# Side-chain changes in a minibinder for a lipocalin-like protein

The target was a lipocalin-like domain-containing protein from Flavobacteriaceae.

Target sequence: MFPLWGLGGLLVSCNNDDNNSQNPIDLLPPMTTTGENTIGCLVNGEPFTDSGLMNNFYQFVNGEYFLAINMQRGFSNDFEDASISIRRIEVHEGETYILNNNSIQNDFTGGSAGYVFSNSIESGEFETNQNYFGSITFTRFDTQNQIMSGTFEFQAEEITTGEIINITNGRFDLTFTN

Starting binder sequence: MRIRFRMFVMVNGEVEFVTAVVREDDDVVTLVVTDSQGNELEVEEAEIDLKKGSVRVKLKPEN

Predicted complex (target, then binder):
């Protein structure tokens, strides 16, 4: 018996393998707090880690704070990405923020998250809302050294179909710009 | 190659939450920036570094 990880790539055994998948959490980056520029999570139980293309921000604009975290992997027609934002809230170390807003709206204070994927079979765009939401916790938030670290999890709803995804075991250790 | 990220930019004195997507297919690089409603925004200037995966954009003011 072979494990088939929901990859479009290969291994059938049937085609298939990716037998390191026995414990998918072990494929995620360690929970460091030193600005290693790592981020990862499970998407419906499957590991997702960033490919090294980091754009993360914490900006003070017009008297308000704006935070954005991005992660992504893949290519033009086979990709995944996720984002977390916090609008108009000053972030503090040790605090947890709720991700229950839909990023399509412009006029909220609070957090939102989203997930987008595409492959040869299907695609989806998922957003948090009042029914499917989550949280992000900052175990380190250091504006002098520009390091943020912590954990996250959320559910999100596909904007057309209503399909639900579960993002779990999220962890990050990132540098950011102002 | 595809790079997508969500970010906050200043447009006409207001902070906007936008999505930027950079694609490279057959040596052609394209950049599309959309607002939170899905409307495409006009880009005045952009710096794209596909090796580092970084993108900096300046949007044209709305009329």
């Amino acid at each position: 018996m072979f494990p088939l990880w929901g990859l479009g790539g290969l291994l059938v055994s049937c085609n298939n393998d990716d037998n390191n998948s026995q414990n998918p959490i072990d494929l995620l980056p360690p929970m460091t707090t030193t600005g290693e520029n790592t981020i990862g999570c499970l998407v419906n139980g499957e590991p997702f880690t960033d490919s090294g293309l980091m754009n993360n921000f914490y900006q003070f604009v017009n008297g308000e704070y704006f935070l954005a975290i991005n992660m992504q992997r893949g290519f033009s027609n086979d990709f995944e990405d996720a984002s977390i934002s916090i609008r108009r809230i000053e972030v503090h170390e040790g605090e947890t923020y709720i991700l229950n807003n839909n990023s399509i709206q412009n006029d909220f204070t609070g957090g939102s998250a989203g997930y987008v994927f595409s492959n040869s079979i299907e695609s989806g765009e998922f957003e948090t809302n009042q029914n499917y939401f989550g949280s992000i916790t900052f175990t380190r938030f250091d504006t002098q050294n520009q390091i943020m670290s912590g954990t996250f999890e959320f559910q999100a709803e596909e904007i057309t179909t209503g399909e639900i995804i579960n993002i779990t075991n999220g962890r990050f250790d990132l540098t950011f710009t102002n | 190659m595809r790079i997508r990220f969500r970010m906050f930019v200043m447009v006409n004195g207001e902070v906007e939450f936008v999505t930027a997507v950079v694609r490279e297919d057959d040596d052609v690089v394209t950049l599309v920036v959309t607002d939170s409603q899905g409307n495409e925004l006009e880009v005045e200037e952009a710096e794209i570094d596909l090796k580092k995966g970084s993108v900096r954009v300046k949007l044209k003011p709305e009329n």

The structures and binding effects described here were computed rather than measured, so experiments might show something different.

## The binder's first two strands

Predicted binding after the first trial's change, F17L, was stronger. On the binder's second strand, F17 had rested against target S85, R87 and S103. Leucine kept only the S85 packing, but its backbone hydrogen-bonded to target N106. The backbone of binder V15 also gained a bond to target R87, while binder R23 and D25 lost theirs to target S76. A smaller nonpolar side chain may have let the strand settle more favorably. This variant became the template.

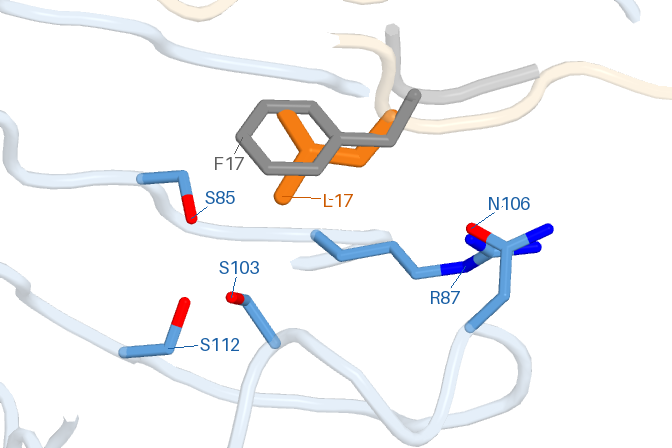
F17L is shown with the old side chain in gray, the new one in orange, and target residues including S85, R87, S103 and N106 in blue. The close-ups each come from a single predicted structure, whose polar contacts are dashed; the text goes by what most predictions agree on, which may be fewer bonds.

The second trial modified the first strand through F8P, and computed affinity fell sharply. The ring of binder F8 had lain against target F66, L67, S85 and R87, whereas the variant could not be placed reliably. Proline lacks both that broad surface and the backbone NH used in strand pairing, so packing and fold may both have suffered. F8 was retained.

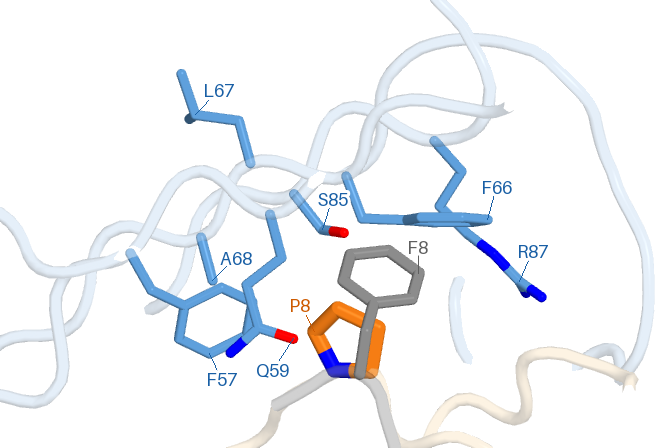
F8P is shown among target residues including F66, L67, S85 and R87.

With F8W, G53S and V55A made together, modelled recognition of the target deteriorated greatly. No dependable binding arrangement emerged. Tryptophan enlarged the ring facing target F66 and its neighbors, while the other changes altered fifth-strand residues that had only grazed target N55. Crowding or a disturbed strand was plausible, but the trial could not separate the effects, and none of the changes was kept.

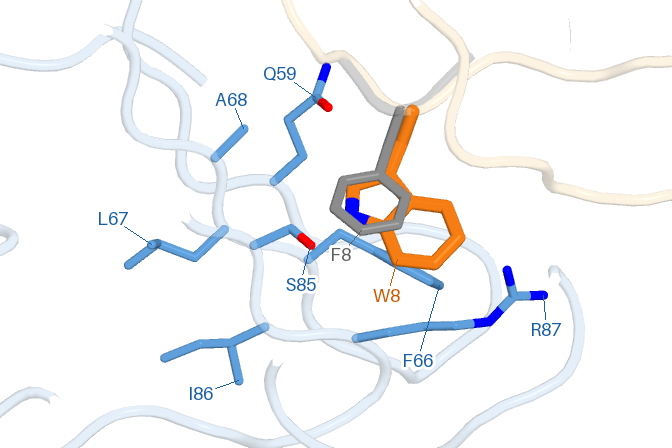
F8W is overlaid on the template's pose beside target residues including F66, L67, S85 and R87.

## The fifth strand and the binder's loops

Predicted binding after R56K was about the same. Binder R56, on the fifth strand, had only brushed target N178, and lysine made no lasting contact. Exchanging one long, positively charged side chain for another apparently mattered little at this edge. The template kept R56.

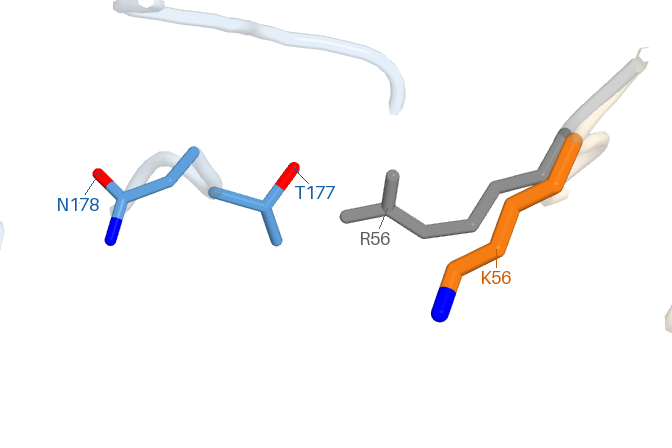
R56K is shown near target T177 and N178.

The binder was next modified through F5A, D27G and K52I, and its predicted affinity rose greatly. On the first strand, F5 had touched target N55 and N70, while alanine reached only N55. Binder loop residue 27 had no stable contact in either form. In another loop, K52 had skimmed target G52, L53 and M54, whereas isoleucine lay against M54 and shared a backbone-to-backbone hydrogen bond with it.

Binder R2 also gained a backbone bond to target Q72, and binder R56 engaged target F57 and N178. Isoleucine suits a nonpolar methionine, and less bulk at position 5 may have allowed a closer approach, but no single change could be credited. All three entered the template.

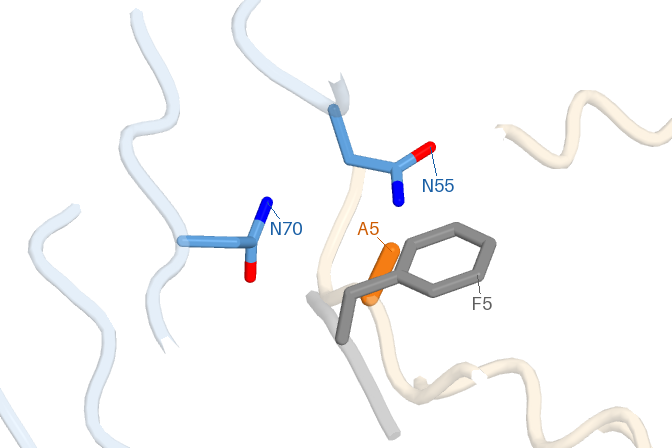
F5A is shown with target N55 and N70.

When S36A and L59I were made, computed recognition improved. Binder loop residue S36 had packed against target I104 and hydrogen-bonded to its backbone, and alanine kept only the packing. Binder residue 59, on the fifth strand, had no persistent target contact before or after, and binder E16 lost its packing against target N106. These contacts did not explain the gain. Both changes were carried forward.

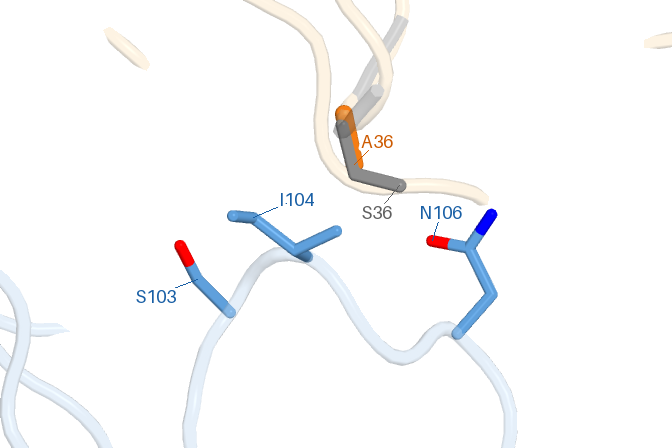
S36A is shown beside target S103, I104 and N106.

Predicted binding after A36Q, G53R and V55Q was much weaker. In the template, binder A36 touched target I104, and the backbones of binder G53 and V55 now hydrogen-bonded to target N55. The variant had no reliable placement. Longer polar side chains may have obstructed these close approaches, though any of the three could have been responsible. All were discarded.

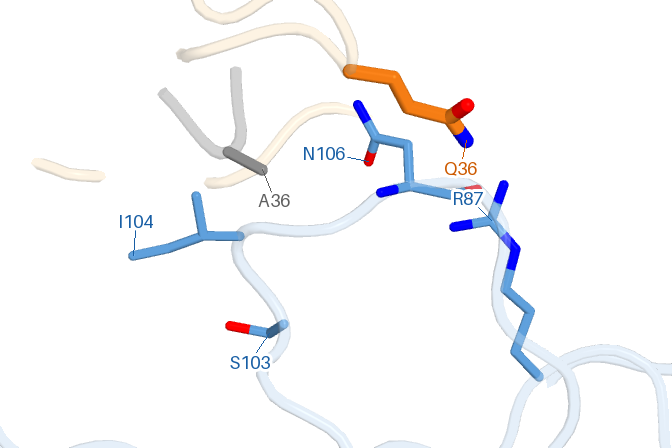
A36Q is overlaid on the template's pose with target R87, S103, I104 and N106.

## Around target N55 and F57

The binder's first strand was altered through M7Q and F8P, and modelled affinity dropped steeply. Glutamine still met target F57, as methionine had. Proline touched target F57, Q59 and F66 but gave up the ring's contacts with L67, S85, I86 and R87. Since F8P alone had been very damaging earlier, it could account for this result, leaving the effect of M7Q unknown. The template was unchanged.

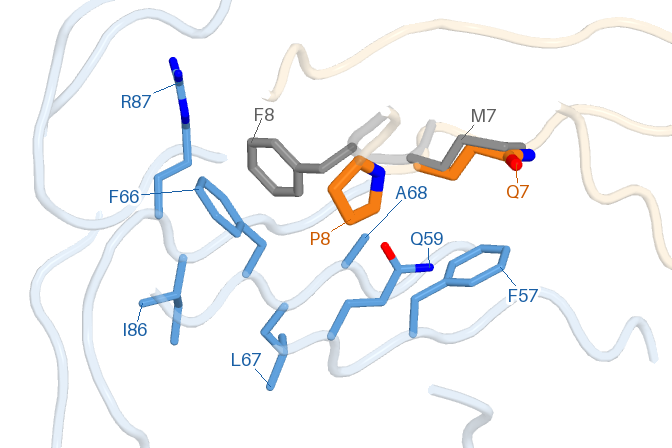
F8P and M7Q are shown with target residues including F57, Q59, F66 and R87.

With R56Q in place, predicted recognition continued essentially unaltered. Binder R56 had leaned on target F57 and hydrogen-bonded to T177 and the backbone of N178. Glutamine preserved only the F57 packing, and the bond from binder V15 to target R87 also disappeared. The bonds at the target's chain end seemed to add little, perhaps because water competed for them. R56 stayed.

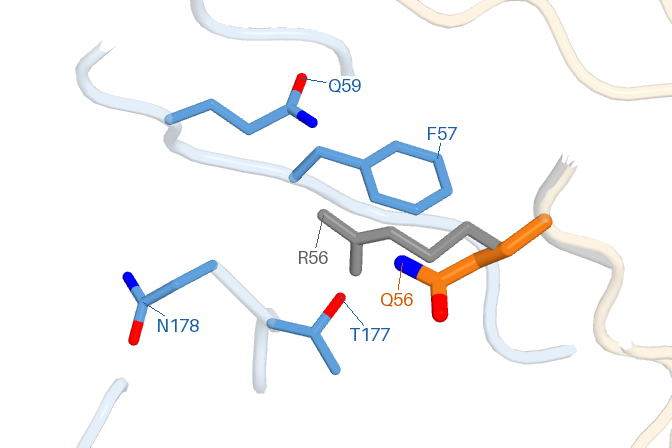
R56Q is shown with target F57, Q59, T177 and N178.

Computed binding after V55A alone was far weaker. Alanine kept the backbone hydrogen bond to target N55, but binder G53 lost its own bond to N55, and binder R56 lost its bond to target N178. Valine's branched side chain favors strand geometry, so it may have held its neighbors in position. The template retained V55.

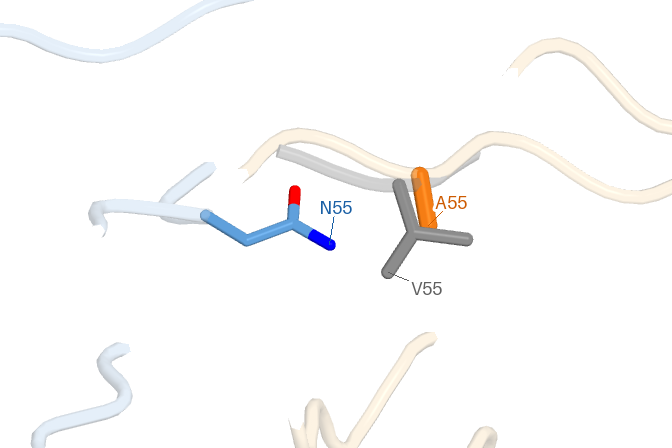
V55A is shown next to target N55.

The next trial modified the binder through A5R and R56E, and expected affinity fell heavily. Binder A5 had sat against target N55, and binder R56 against target F57, but no convincing complex emerged for the variant. Arginine may have been too large at position 5, or the charge reversal at 56 may have cost more than the earlier, milder replacements. Neither change was adopted.

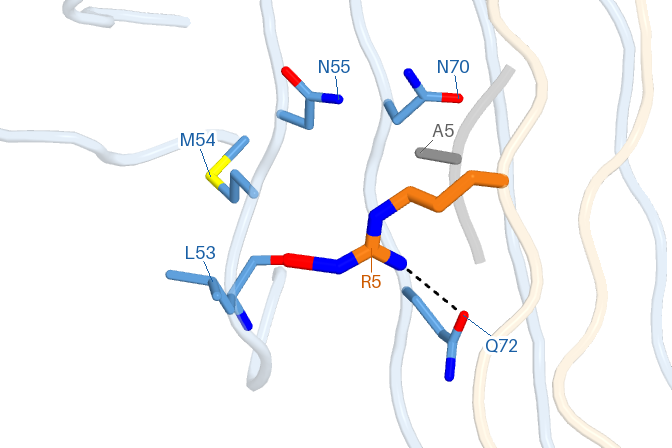
A5R is shown among target L53, M54, N55, N70 and Q72.

## Strands and loops facing target M54, S85 and N106

Once E16V was made, modelled recognition deteriorated markedly. Binder E16, on the second strand, had made only glancing contact with target N106. Valine made no consistent contact, and the binder took up a different position. So faint an interaction did not explain so large a loss. E16 was kept.

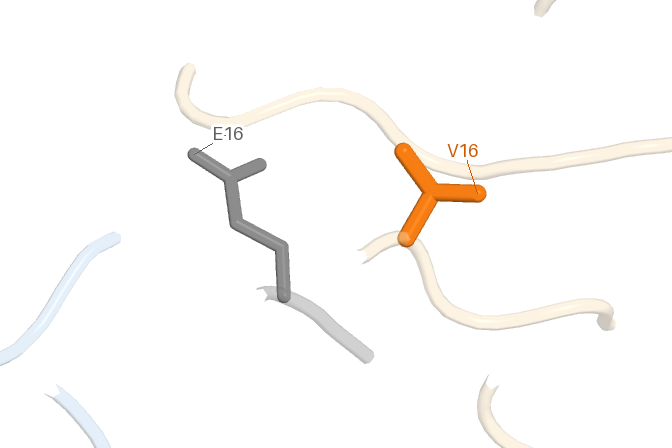
E16V is shown with the old binder laid onto the new pose and no target residue near enough to be drawn.

Predicted binding after G53A was much weaker. The backbone of binder G53 had hydrogen-bonded to target N55, yet one added methyl group left the binder without a trustworthy placement. Glycine fits tight spaces and adopts backbone angles that other residues resist. Either property would also fit the poor results of the variants carrying serine or arginine here. G53 remained.

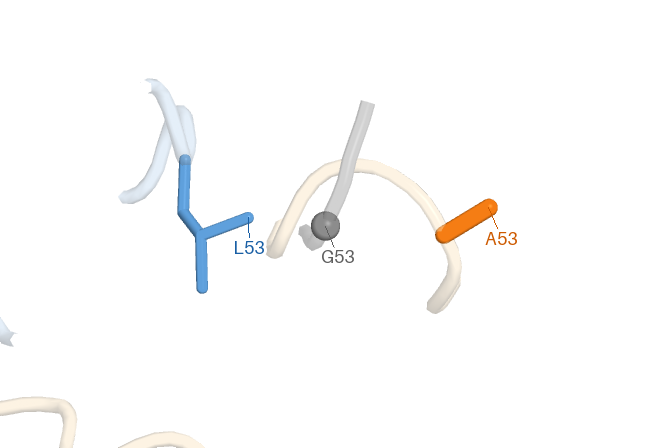
G53A is overlaid on the template's pose near target L53.

The binder was then modified through A5M and I52G, and its computed affinity fell sharply. Methionine reached target N70 as well as N55, as the original phenylalanine had. Glycine lost both the packing and the backbone bond with target M54, and binder G53 lost its bond to target N55. New contacts, including a salt bridge from binder R6 to target E125, did not compensate. Losing the hold on M54 was a plausible cause, though bulk at position 5 could have contributed. Both changes were dropped.

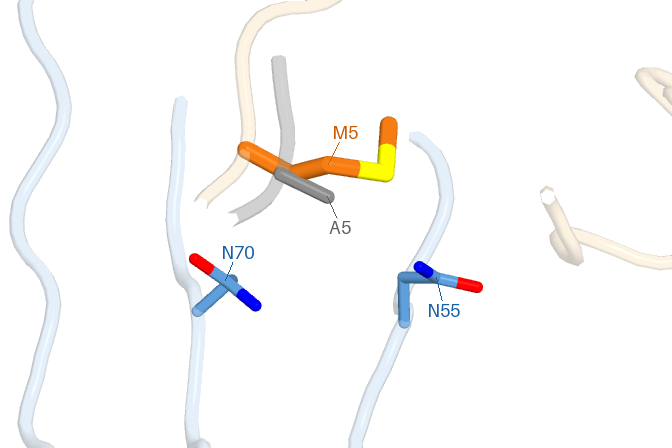
A5M is shown with target N55 and N70.

When I52V was made, predicted recognition stayed about level. Like isoleucine, valine rested against target M54 and maintained the hydrogen bond between the two backbones. A slightly shorter branched, nonpolar side chain therefore seemed sufficient in this loop. The template kept I52.

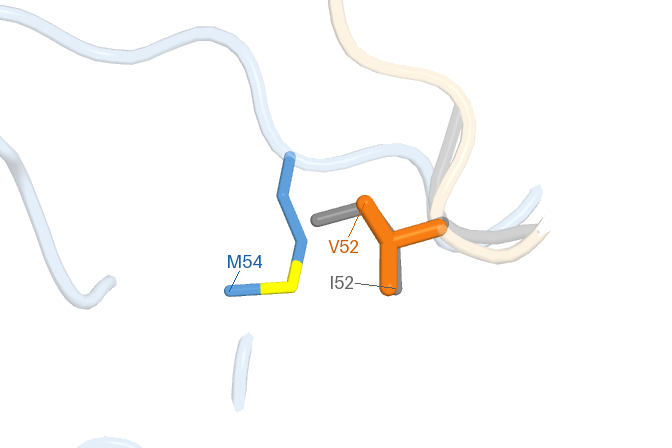
I52V is shown beside target M54.

Modelled binding after F8L and R23E was far weaker. The binder sat differently, with L8 touching target F57, S85 and R87 and bonding through its backbone to N55, but no longer meeting F66, L67 or I86. Binder R23 had only brushed target S76, and glutamate found no regular partner. Leucine may have been a poor substitute for the flat ring, although the charge reversal could not be ruled out. Neither change was retained.

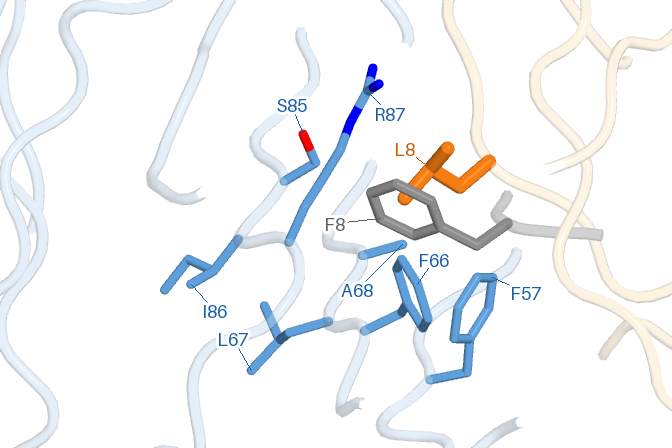
F8L is shown among target residues including F57, F66, S85 and R87.

It was through L17K that the binder was next modified, and its predicted affinity dropped greatly. Binder L17 had rested on target S85. Lysine instead hydrogen-bonded to target S103 and formed a salt bridge with E127, with the binder repositioned. Those polar contacts apparently could not replace the fit allowed by leucine or, less well, phenylalanine. L17 stayed.

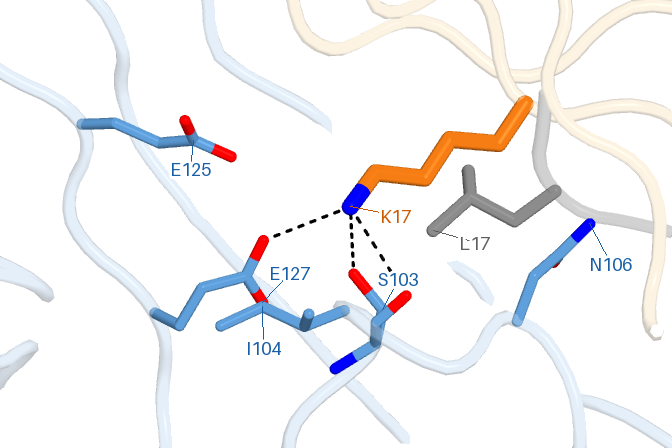
L17K is shown with the old binder laid onto the new pose, near target S103, I104, N106, E125 and E127.

## The interface as a whole

The best design overall was the template from the sixth trial, carrying F5A, F17L, D27G, S36A, K52I and L59I. Its predicted binding was far stronger than that of the starting binder, and its interface was modelled with confidence.

Final binder sequence: MRIRARMFVMVNGEVELVTAVVREDDGVVTLVVTDAQGNELEVEEAEIDLKIGSVRVKIKPEN

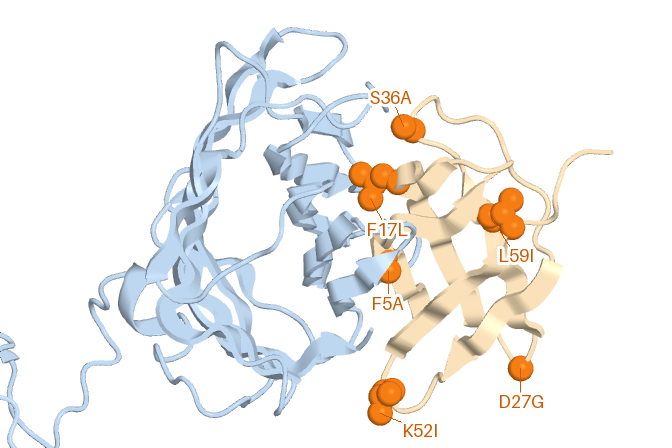
The final complex is shown with the target in pale blue, the binder in pale orange, and the side chains that differ from the start as orange spheres.

The predictions favored a binder that laid nonpolar side chains against the target's strands. At binder position 8, phenylalanine spanned target F66, L67 and S85 through R87, and at 17, leucine suited target S85. Binder M7 met target F57, and binder V15 met target V61 and F66. Salt bridges ran from binder R2 and R4 to target D81, and from binder R6 to target E127, although those arginines were never varied.

Around target M54 and N55, the predictions favored backbone hydrogen bonds supported by isoleucine or valine at binder position 52, glycine at 53 and valine at 55. Alanine at binder positions 5 and 36 accompanied gains but was never tested alone, and position 56 tolerated lysine or glutamine.

The predictions argued against proline at binder position 8, lysine at 17, anything larger than glycine at 53, and alanine at 55. They also disfavored valine at 16, even though the glutamate it replaced scarcely reached the target.